Student: The target is a DUF4232 domain-containing protein from Pseudonocardiaceae, possibly just one domain of it.

Its sequence is: MNTLRRTVAALAVAGATAGLTALAAGTANAMPTDFTCTSGQLTTKLVYGGAGAGNREGFIQFTANPGETCTLPASLPVDLVGAHDVLLNQQVPAEAPAVHLSNGSSAYIPLHWTAIEAPAQQQTPLAIDVTAPQETTPRGDQSDPRIAVPWSLGDVDASPESHTIDVGAVTAGLAPAV

The starting design, a 77-residue minibinder, is: GSPTFKELKELADELTKYYLPDKSVGAFLVGDNFVIKYEQEGRPPLYRAFVDINDAYEYVLRMLEKAKKIEAAKNGQ

Backbone model:
Amino acid sequence: MNTLRRTVAALAVAGATAGLTALAAGTANAMPTDFTCTSGQLTTKLVYGGAGAGNREGFIQFTANPGETCTLPASLPVDLVGAHDVLLNQQVPAEAPAVHLSNGSSAYIPLHWTAIEAPAQQQTPLAIDVTAPQETTPRGDQSDPRIAVPWSLGDVDASPESHTIDVGAVTAGLAPAV
Amino acid sequence: GSPTFKELKELADELTKYYLPDKSVGAFLVGDNFVIKYEQEGRPPLYRAFVDINDAYEYVLRMLEKAKKIEAAKNGQ
């Protein structure tokens, strides 16, 4: 199939001559109307959410770059770097909605862990990695790059049998920092 | 001022020259968004959407500048 045909007449006419999306050809062979975020559209940081009774809260915050728009799925795969004895527990409801970002708006992934054990039973991650939907290189090649965020949120209780970092659904808005 | 949509499409066509024969870049209007579409033979398309034409244009211009640097490096410049 000629999926890479240079002559996408319906879309080319709509985009080339008038910039009008109302031309019939555009809707018949439609471009998506919802575009998954690439890593390059986002600024990502960790936000500390507080502590109490051994519990710790944090957030991975994503902010859409000025002038850009995209949608984050509710569940993004995450991994810890440098904390091999901390299990990941992703708790994303099946019905959780995707989150639309536009022009500097934000979303966050809530994180929860504990930090009450003796130091020998704790690990300090080097980073938390998020698998972004896609990235485009300067030569237009597709990739699914990881967004590596240096871990600044302290020690995490570690045991391959019992201690987790709990990872929630992508949630619209600014992370609720302390 | 601001670039026109025609100028954005022309810039995408210029960038495409660095990706041929198996890849191309196009600019489209989809609803209120300016969408840069990357195509590569044998792969699904990739999209990057902008609400503001100035930001779309600046993005494509940066990609063109990067593509030119990569090409110059191959030629020993």
């Amino acid at each position: 199939m000629n999926t890479l045909r240079r002559t996408v007449a319906a879309l080319a006419v709509a985009g080339a001559t008038a910039g009008l999306t109302a031309l019939a050809a555009g809707t018949a062979n439609a471009m998506p109307t919802d575009f998954t975020c690439t890593s390059g559209q986002l600024t990502t940081k960790l936000v500390y959410g507080g502590a109490g009774a051994g519990n710790r809260e944090g957030f991975i915050q994503f902010t859409a770059n000025p002038g850009e728009t995209c949608t984050l799925p509710a569940s993004l795969p995450v991994d810890l770097v440098g904390a091999h004895d901390v299990l990941l527990n992703q708790q994303v409801p099946a019905e959780a909605p995707a989150v639309h970002l536009s022009n500097g708006s934000s979303a966050y992934i809530p994180l929860h862990w504990t930090a009450i054990e003796a130091p020998a039973q704790q690990q300090t991650p080097l980073a938390i990695d998020v698998t972004a939907p896609q990235e485009t290189t300067p030569r237009g090649d597709q990739s699914d790059p990881r967004i590596a965020v240096p871990w600044s949120l302290g020690d995490v209780d570690a045991s391959p049998e019992s201690h987790t970092i709990d990872v929630g659904a992508v949630t619209a808005g600014l992370a609720p920092a302390v | 001022g601001s670039p026109t949509f025609k100028e954005l499409k022309e810039l995408a066509d210029e960038l495409t020259k660095y990706y041929l024969p198996d890849k191309s870049v196009g600019a489209f209007l989809v609803g209120d968004n300016f969408v840069i579409k990357y195509e590569q033979e044998g792969r699904p398309p990739l999209y990057r959407a902008f609400v503001d034409i100035n930001d779309a244009y600046e993005y494509v211009l940066r990609m063109l500048e990067k593509a030119k640097k990569i090409e110059a490096a191959k030629n020993g410049q």

What is the site like?

Tutor: The target offers a hydrophobic patch at M31, P32 and F35, hydrogen-bonding groups around G40, Q41 and G67 to T69, and a stretch from Q134 to Q142 with P138 and R139 in a loop. Every structure here, like every gain, loss or tie, is computed rather than measured.

Student: The first round is F50Y. What does the binder's F50 touch, and how does tyrosine compare?

Tutor: F50, on strand 3, rests against the target's E68. The substitution is a predicted loss, so phenylalanine stays. The variant cannot be placed reliably on the target; the added hydroxyl may be hard to accommodate, but no contacts show why.

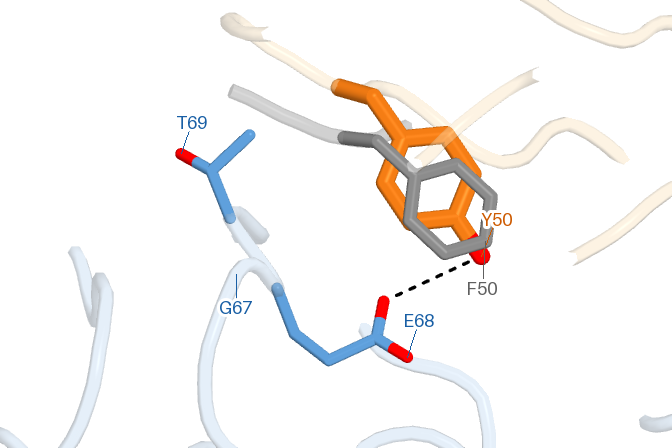
F50Y, with the old side chain in gray, the new one in orange and target residues G67, E68 and T69 in blue. Each close-up shows one of several predicted models, with close polar atoms joined by dashes; some don't hold up in repeat predictions, and the text doesn't count them.

Student: What about L15Y, in helix 1?

Tutor: L15 has no consistent contact with the target. With tyrosine the modelled interface improves, making this the best design so far. Y15 lies against the target's P138 and hydrogen-bonds to its backbone, while the binder's Y19 gives up its own bond there. The longer side chain probably supplies reach and a donor that leucine lacks.

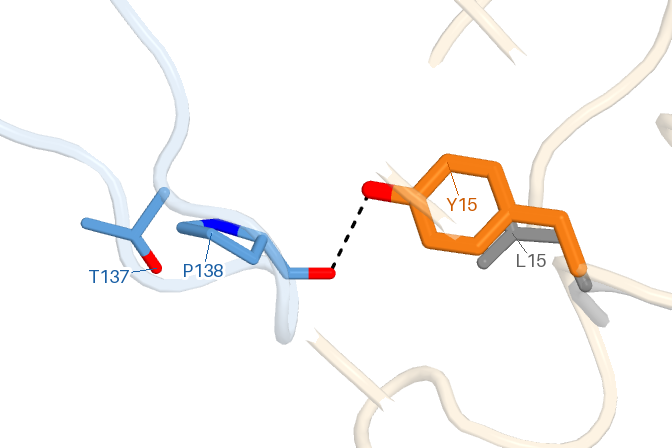
L15Y beside target residues T137 and P138.

Student: Building on that, what does R48P do?

Tutor: R48, on strand 3, contacts the target's G40 and Q41, hydrogen-bonds to the G40 backbone and forms salt bridges with E68 and E135. Proline ranks far lower and is dropped. No dependable pose emerges. Besides removing those side-chain interactions, proline lacks a backbone NH and may distort the strand.

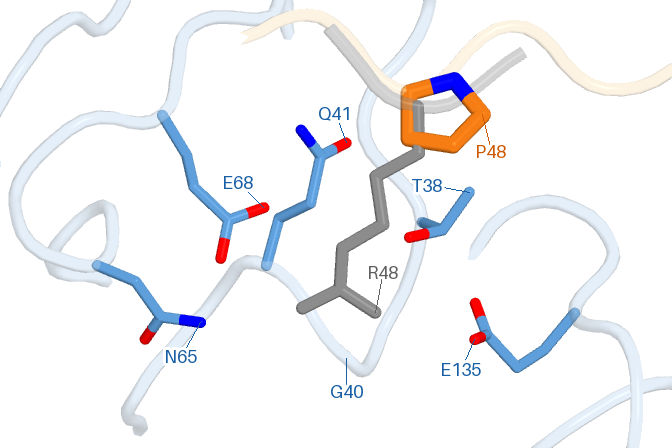
R48P laid onto the earlier pose, near target residues G40, Q41, E68 and E135.

Student: And Y47M, next door?

Tutor: Y47 covers the target's M31, P32 and F35. Methionine brings a large predicted loss, so tyrosine remains. The binder's placement becomes uncertain, suggesting that a flexible chain cannot replace a broad ring on this hydrophobic patch.

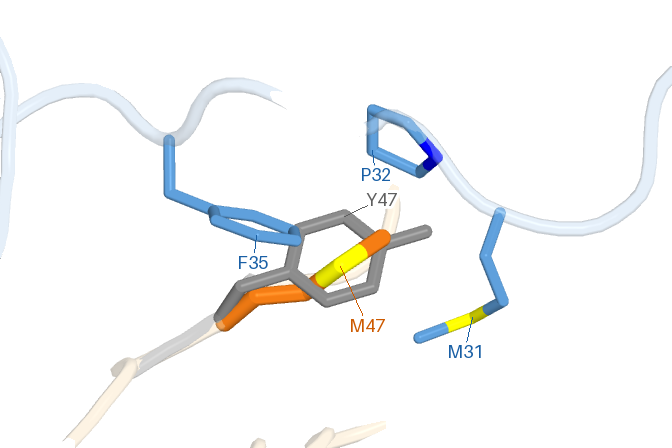
Y47M laid onto the earlier pose, with target residues M31, P32 and F35.

Student: How does F28H fare?

Tutor: F28, on strand 1, touches the target's M31. Histidine is superior by the score and is carried forward. It still meets M31, and the binder's L20 picks up the target's G140 and D141. A more polar ring may suit this position, though the unchanged local contact does not explain the gain.

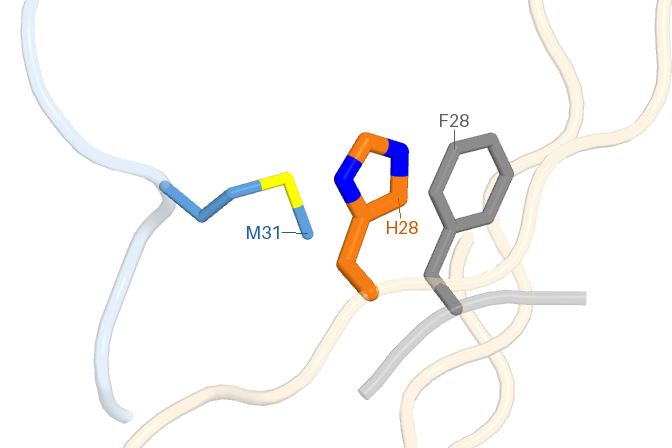
F28H next to the target's M31.

Student: What if that position then takes H28Y?

Tutor: H28 sits against the target's M31, and the substitution is computed to be neutral, so histidine stays. Tyrosine keeps that contact. Elsewhere, the binder's K23 gains a salt bridge to the target's D141, while its L20 loses a backbone hydrogen bond to the target's R139. Either polar ring seems adequate.

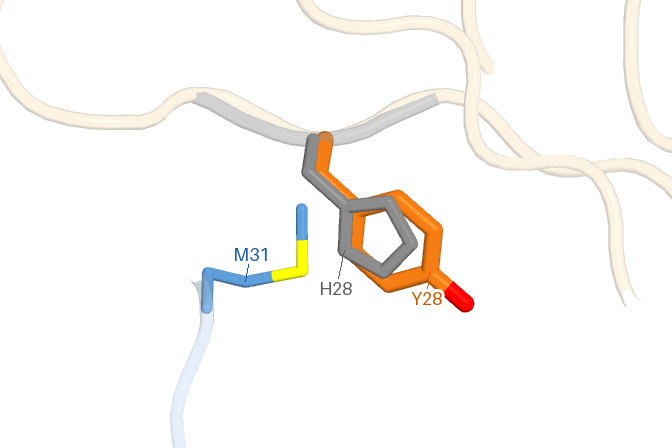
H28Y next to the target's M31.

Student: What happens with D55L, in helix 2?

Tutor: D55 lies against the target's G67. With leucine the modelled interface deteriorates, and the substitution is set aside. L55 only grazes the target's P66 and G67, and the binder's A49 loses its hydrogen bond to the target's Q41. Leucine's shape may fit this loop poorly.

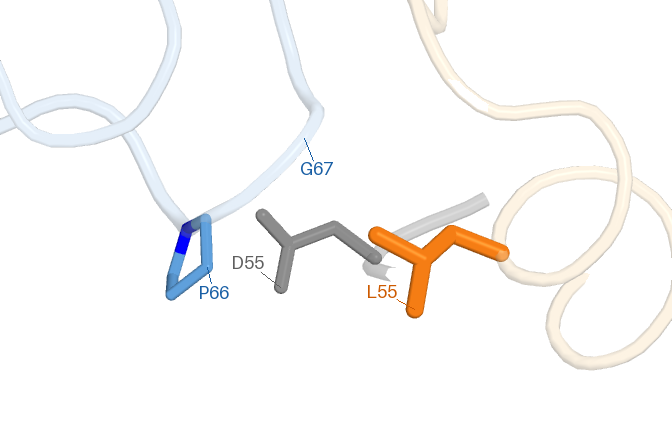
D55L by target residues P66 and G67.

Student: And D55V at the same place?

Tutor: Starting again from aspartate on the target's G67, this is a predicted gain and becomes the best design so far. V55 keeps the G67 contact, and the binder's D52 now touches that glycine too. A compact, beta-branched side chain may nestle against the loop more readily than leucine.

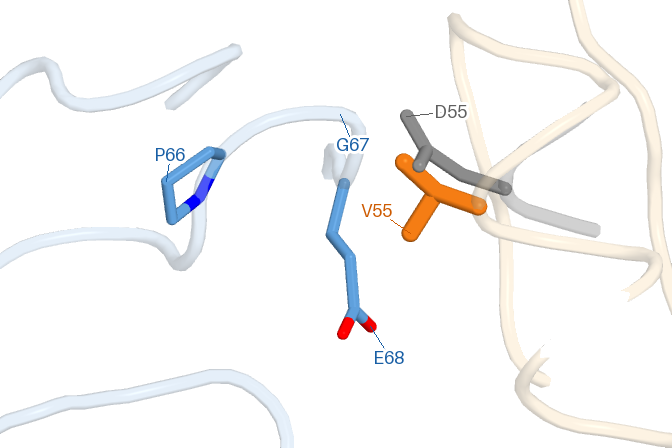
D55V by target residues P66, G67 and E68.

Student: How does F50Q compare with that design?

Tutor: It replaces the ring resting on the target's E68, and it is computed to be strongly unfavorable, so F50 is retained. Q50 touches the target's G67 and even hydrogen-bonds to E68, but the binder's Y19 and L20 lose hydrogen bonds to the target's T136 and R139. Since tyrosine also ranks lower, this position probably prefers a wholly nonpolar ring.

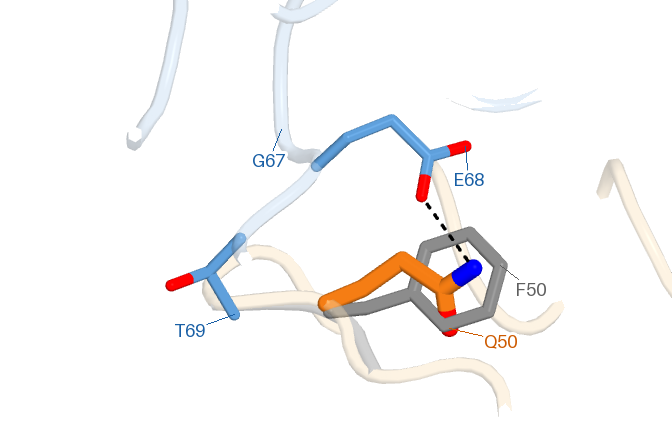
F50Q with target residues G67, E68 and T69, the old binder laid onto the new pose.

Student: What about K37V, on strand 2?

Tutor: K37 leans on the target's M31. The ranking hardly moves, and lysine stays. Valine only brushes M31, which suggests that this particular contact contributes little.

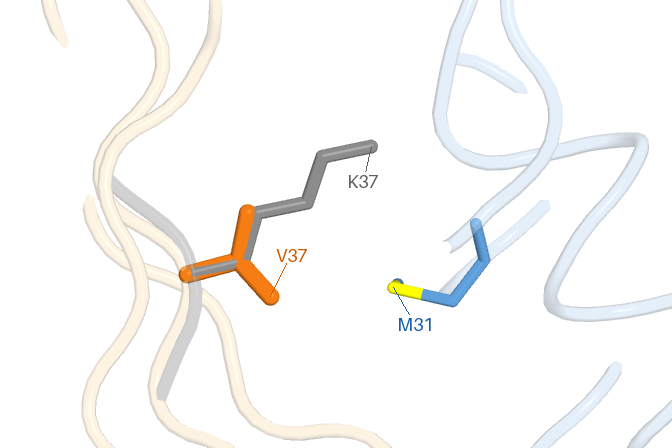
K37V near the target's M31, the old binder laid onto the new pose.

Student: And Q40S, on the same strand?

Tutor: The binder's Q40 hydrogen-bonds to the target's Q142. Serine is level by the score and is not adopted. It scarcely reaches Q142, but the binder's R43 and L46 now contact that residue, perhaps compensating for the missing bond.

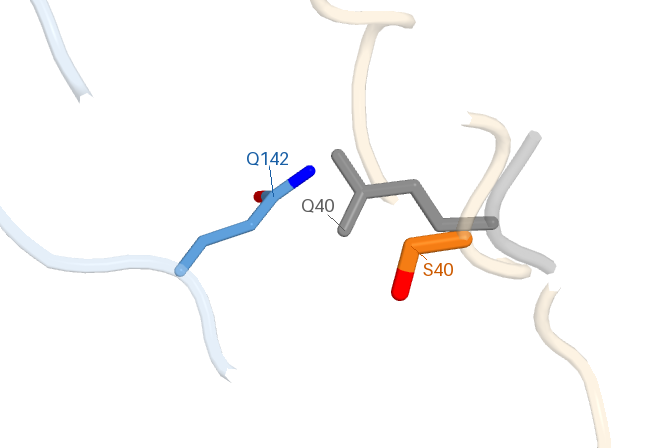
Q40S near the target's Q142.

Student: The next round pairs Y18R/Y19R. What do those tyrosines do?

Tutor: Y18, in helix 1, hydrogen-bonds through its backbone to the target's R139. Y19, in the following loop, bonds to the target's T136 and lies across P138, R139 and G140. The pair is inferior by the score and is discarded. Neither arginine holds a lasting contact, the pose shifts, and the binder's Y15 leaves P138. Repulsion from R139 is plausible, though neither substitution can be blamed alone.

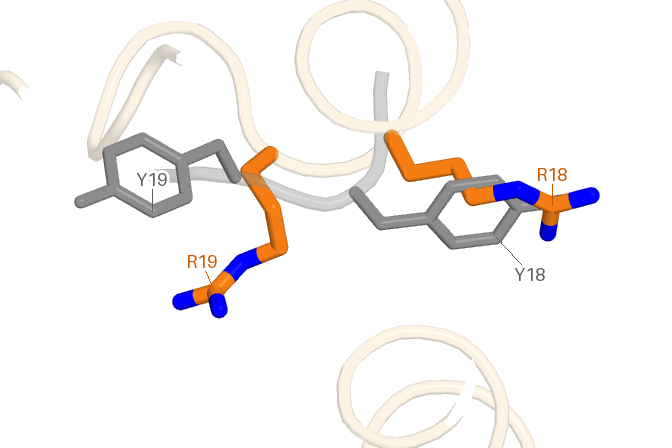
Y18R/Y19R, the old binder laid onto the new pose, with no target residue close enough to draw.

Student: What does R48Q give?

Tutor: Here R48 contacts the target's G40 and Q41, bonding to the G40 backbone and pairing with E68. The predicted loss is large, so arginine remains. Glutamine touches Q41 and hydrogen-bonds to E68, but loses G40 and the salt bridge. The binder's Y19, L20 and K37 also lose contacts, so the cost may reflect altered seating across the interface as well as local chemistry.

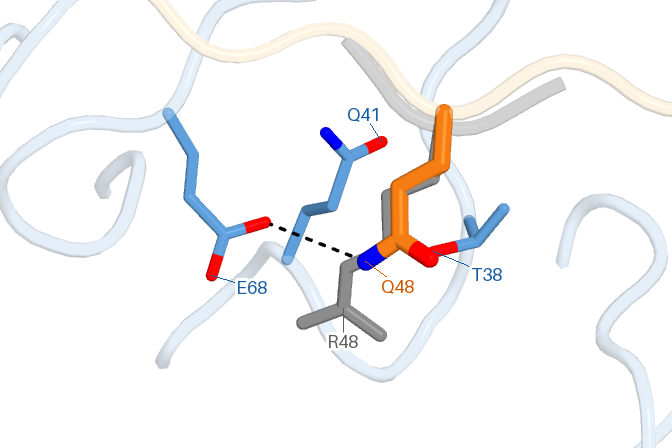
R48Q with target residues T38, Q41 and E68, the old binder laid onto the new pose.

Student: How about Y19L/K74E?

Tutor: Y19 bonds to the target's T136 and covers P138 to G140, while K74, in helix 2, puts a positive charge near the target's R139. The pair is computed to be favorable, and both join the best design so far. L19 touches just R139, E74 forms a salt bridge with it, and the binder's K23 pairs with the target's D141. Turning repulsion into attraction is a likely contributor, but neither substitution is tested alone.

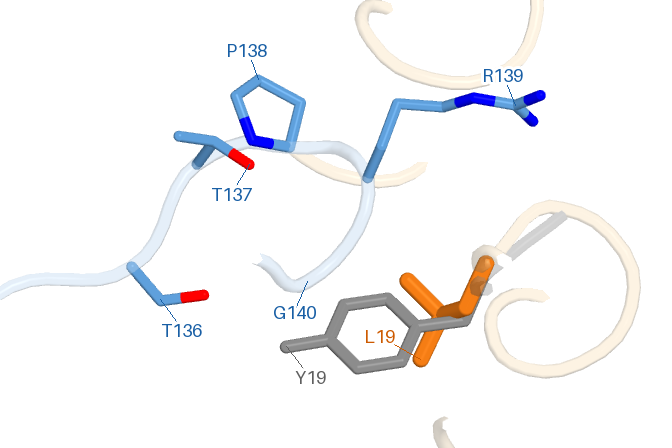
Y19L with target residues T136 through G140.

Student: From there, what does L19F/H28Y do?

Tutor: L19 touches the target's R139, and H28 its M31. The modelled interface is about as good as before, so neither substitution is kept. F19 extends to the target's G140 and Y28 stays on M31, but the binder's L20 loses its backbone bond to R139. The added and lost contacts may cancel.

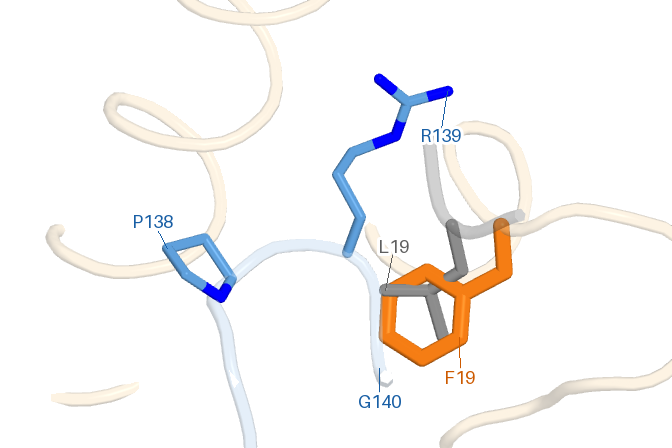
L19F with target residues P138, R139 and G140, the old binder laid onto the new pose.

Student: And R48V/V55I?

Tutor: R48 still engages the target's G40, Q41 and E68, and V55 its G67. The pair ranks about the same, leaving the best design so far unchanged. V48 retains only Q41, while I55 stays on G67. The arginine's salt bridge therefore appears dispensable in this setting. Valine's preference for strands might distinguish it from glutamine and proline, but isoleucine or the intervening substitutions could also be compensating.

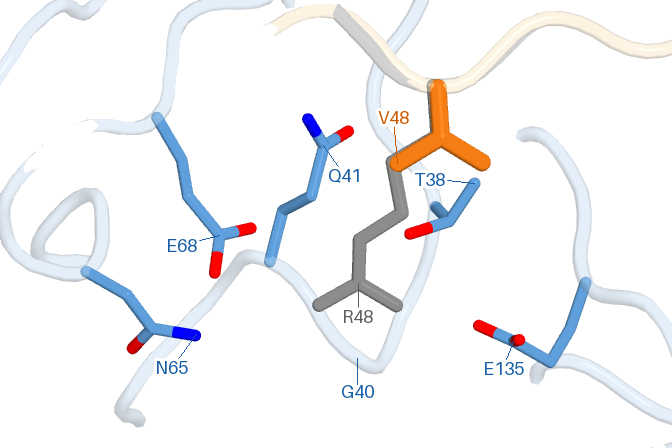
R48V among target residues including G40, Q41 and E68.

Student: What about L46V, on strand 3?

Tutor: L46 spans the target's T38, Q134, E135, T136 and Q142. There is no clear predicted gain or loss, and leucine stays. Valine keeps Q134 and Q142, so the extra reach of leucine seems to matter little.

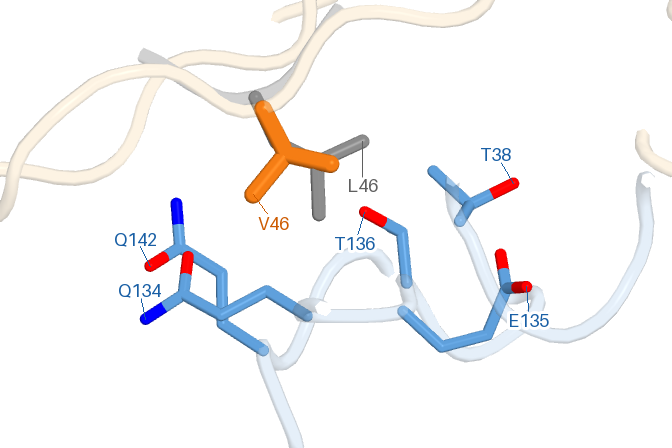
L46V with target residues T38, Q134, E135, T136 and Q142.

Student: Which design comes out best overall?

Tutor: The one carrying L15Y/Y19L/F28H/D55V/K74E, which ranks far higher than the start and has a confidently predicted interface.

Its sequence is: GSPTFKELKELADEYTKYLLPDKSVGAHLVGDNFVIKYEQEGRPPLYRAFVDINVAYEYVLRMLEKAKKIEAAENGQ

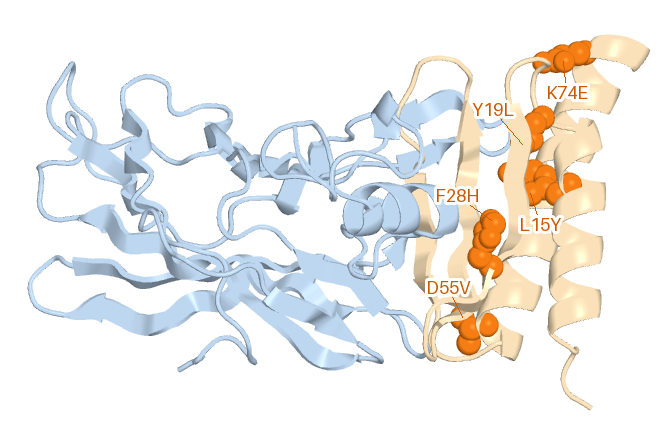
The whole final complex, with the target pale blue, the binder pale orange and side chains that differ from the start as orange spheres.

Student: So what does this target want from a binder?

Tutor: The predictions favor an intact strand 3, with the binder's Y47 over the target's M31, P32 and F35, and a nonpolar F50 against its E68. Alongside, the binder's A49, V51 and D52 pair their backbones with the target's T69 and G67. At binder position 48 they favor arginine, with valine tolerated in the one combination tried.

Around the target's P138 and R139, they favor a tyrosine at binder position 15 that reaches the P138 backbone, and leucine at 19 together with glutamate at 74. A polar ring suits binder position 28, beside the target's M31, and a beta-branched hydrophobic residue suits 55, against its G67. Binder positions 37, 40 and 46 accept smaller side chains.

The predictions argue against proline or glutamine at binder position 48, methionine at 47, tyrosine or glutamine at 50, leucine at 55, and paired arginines at 18 and 19 near the target's R139.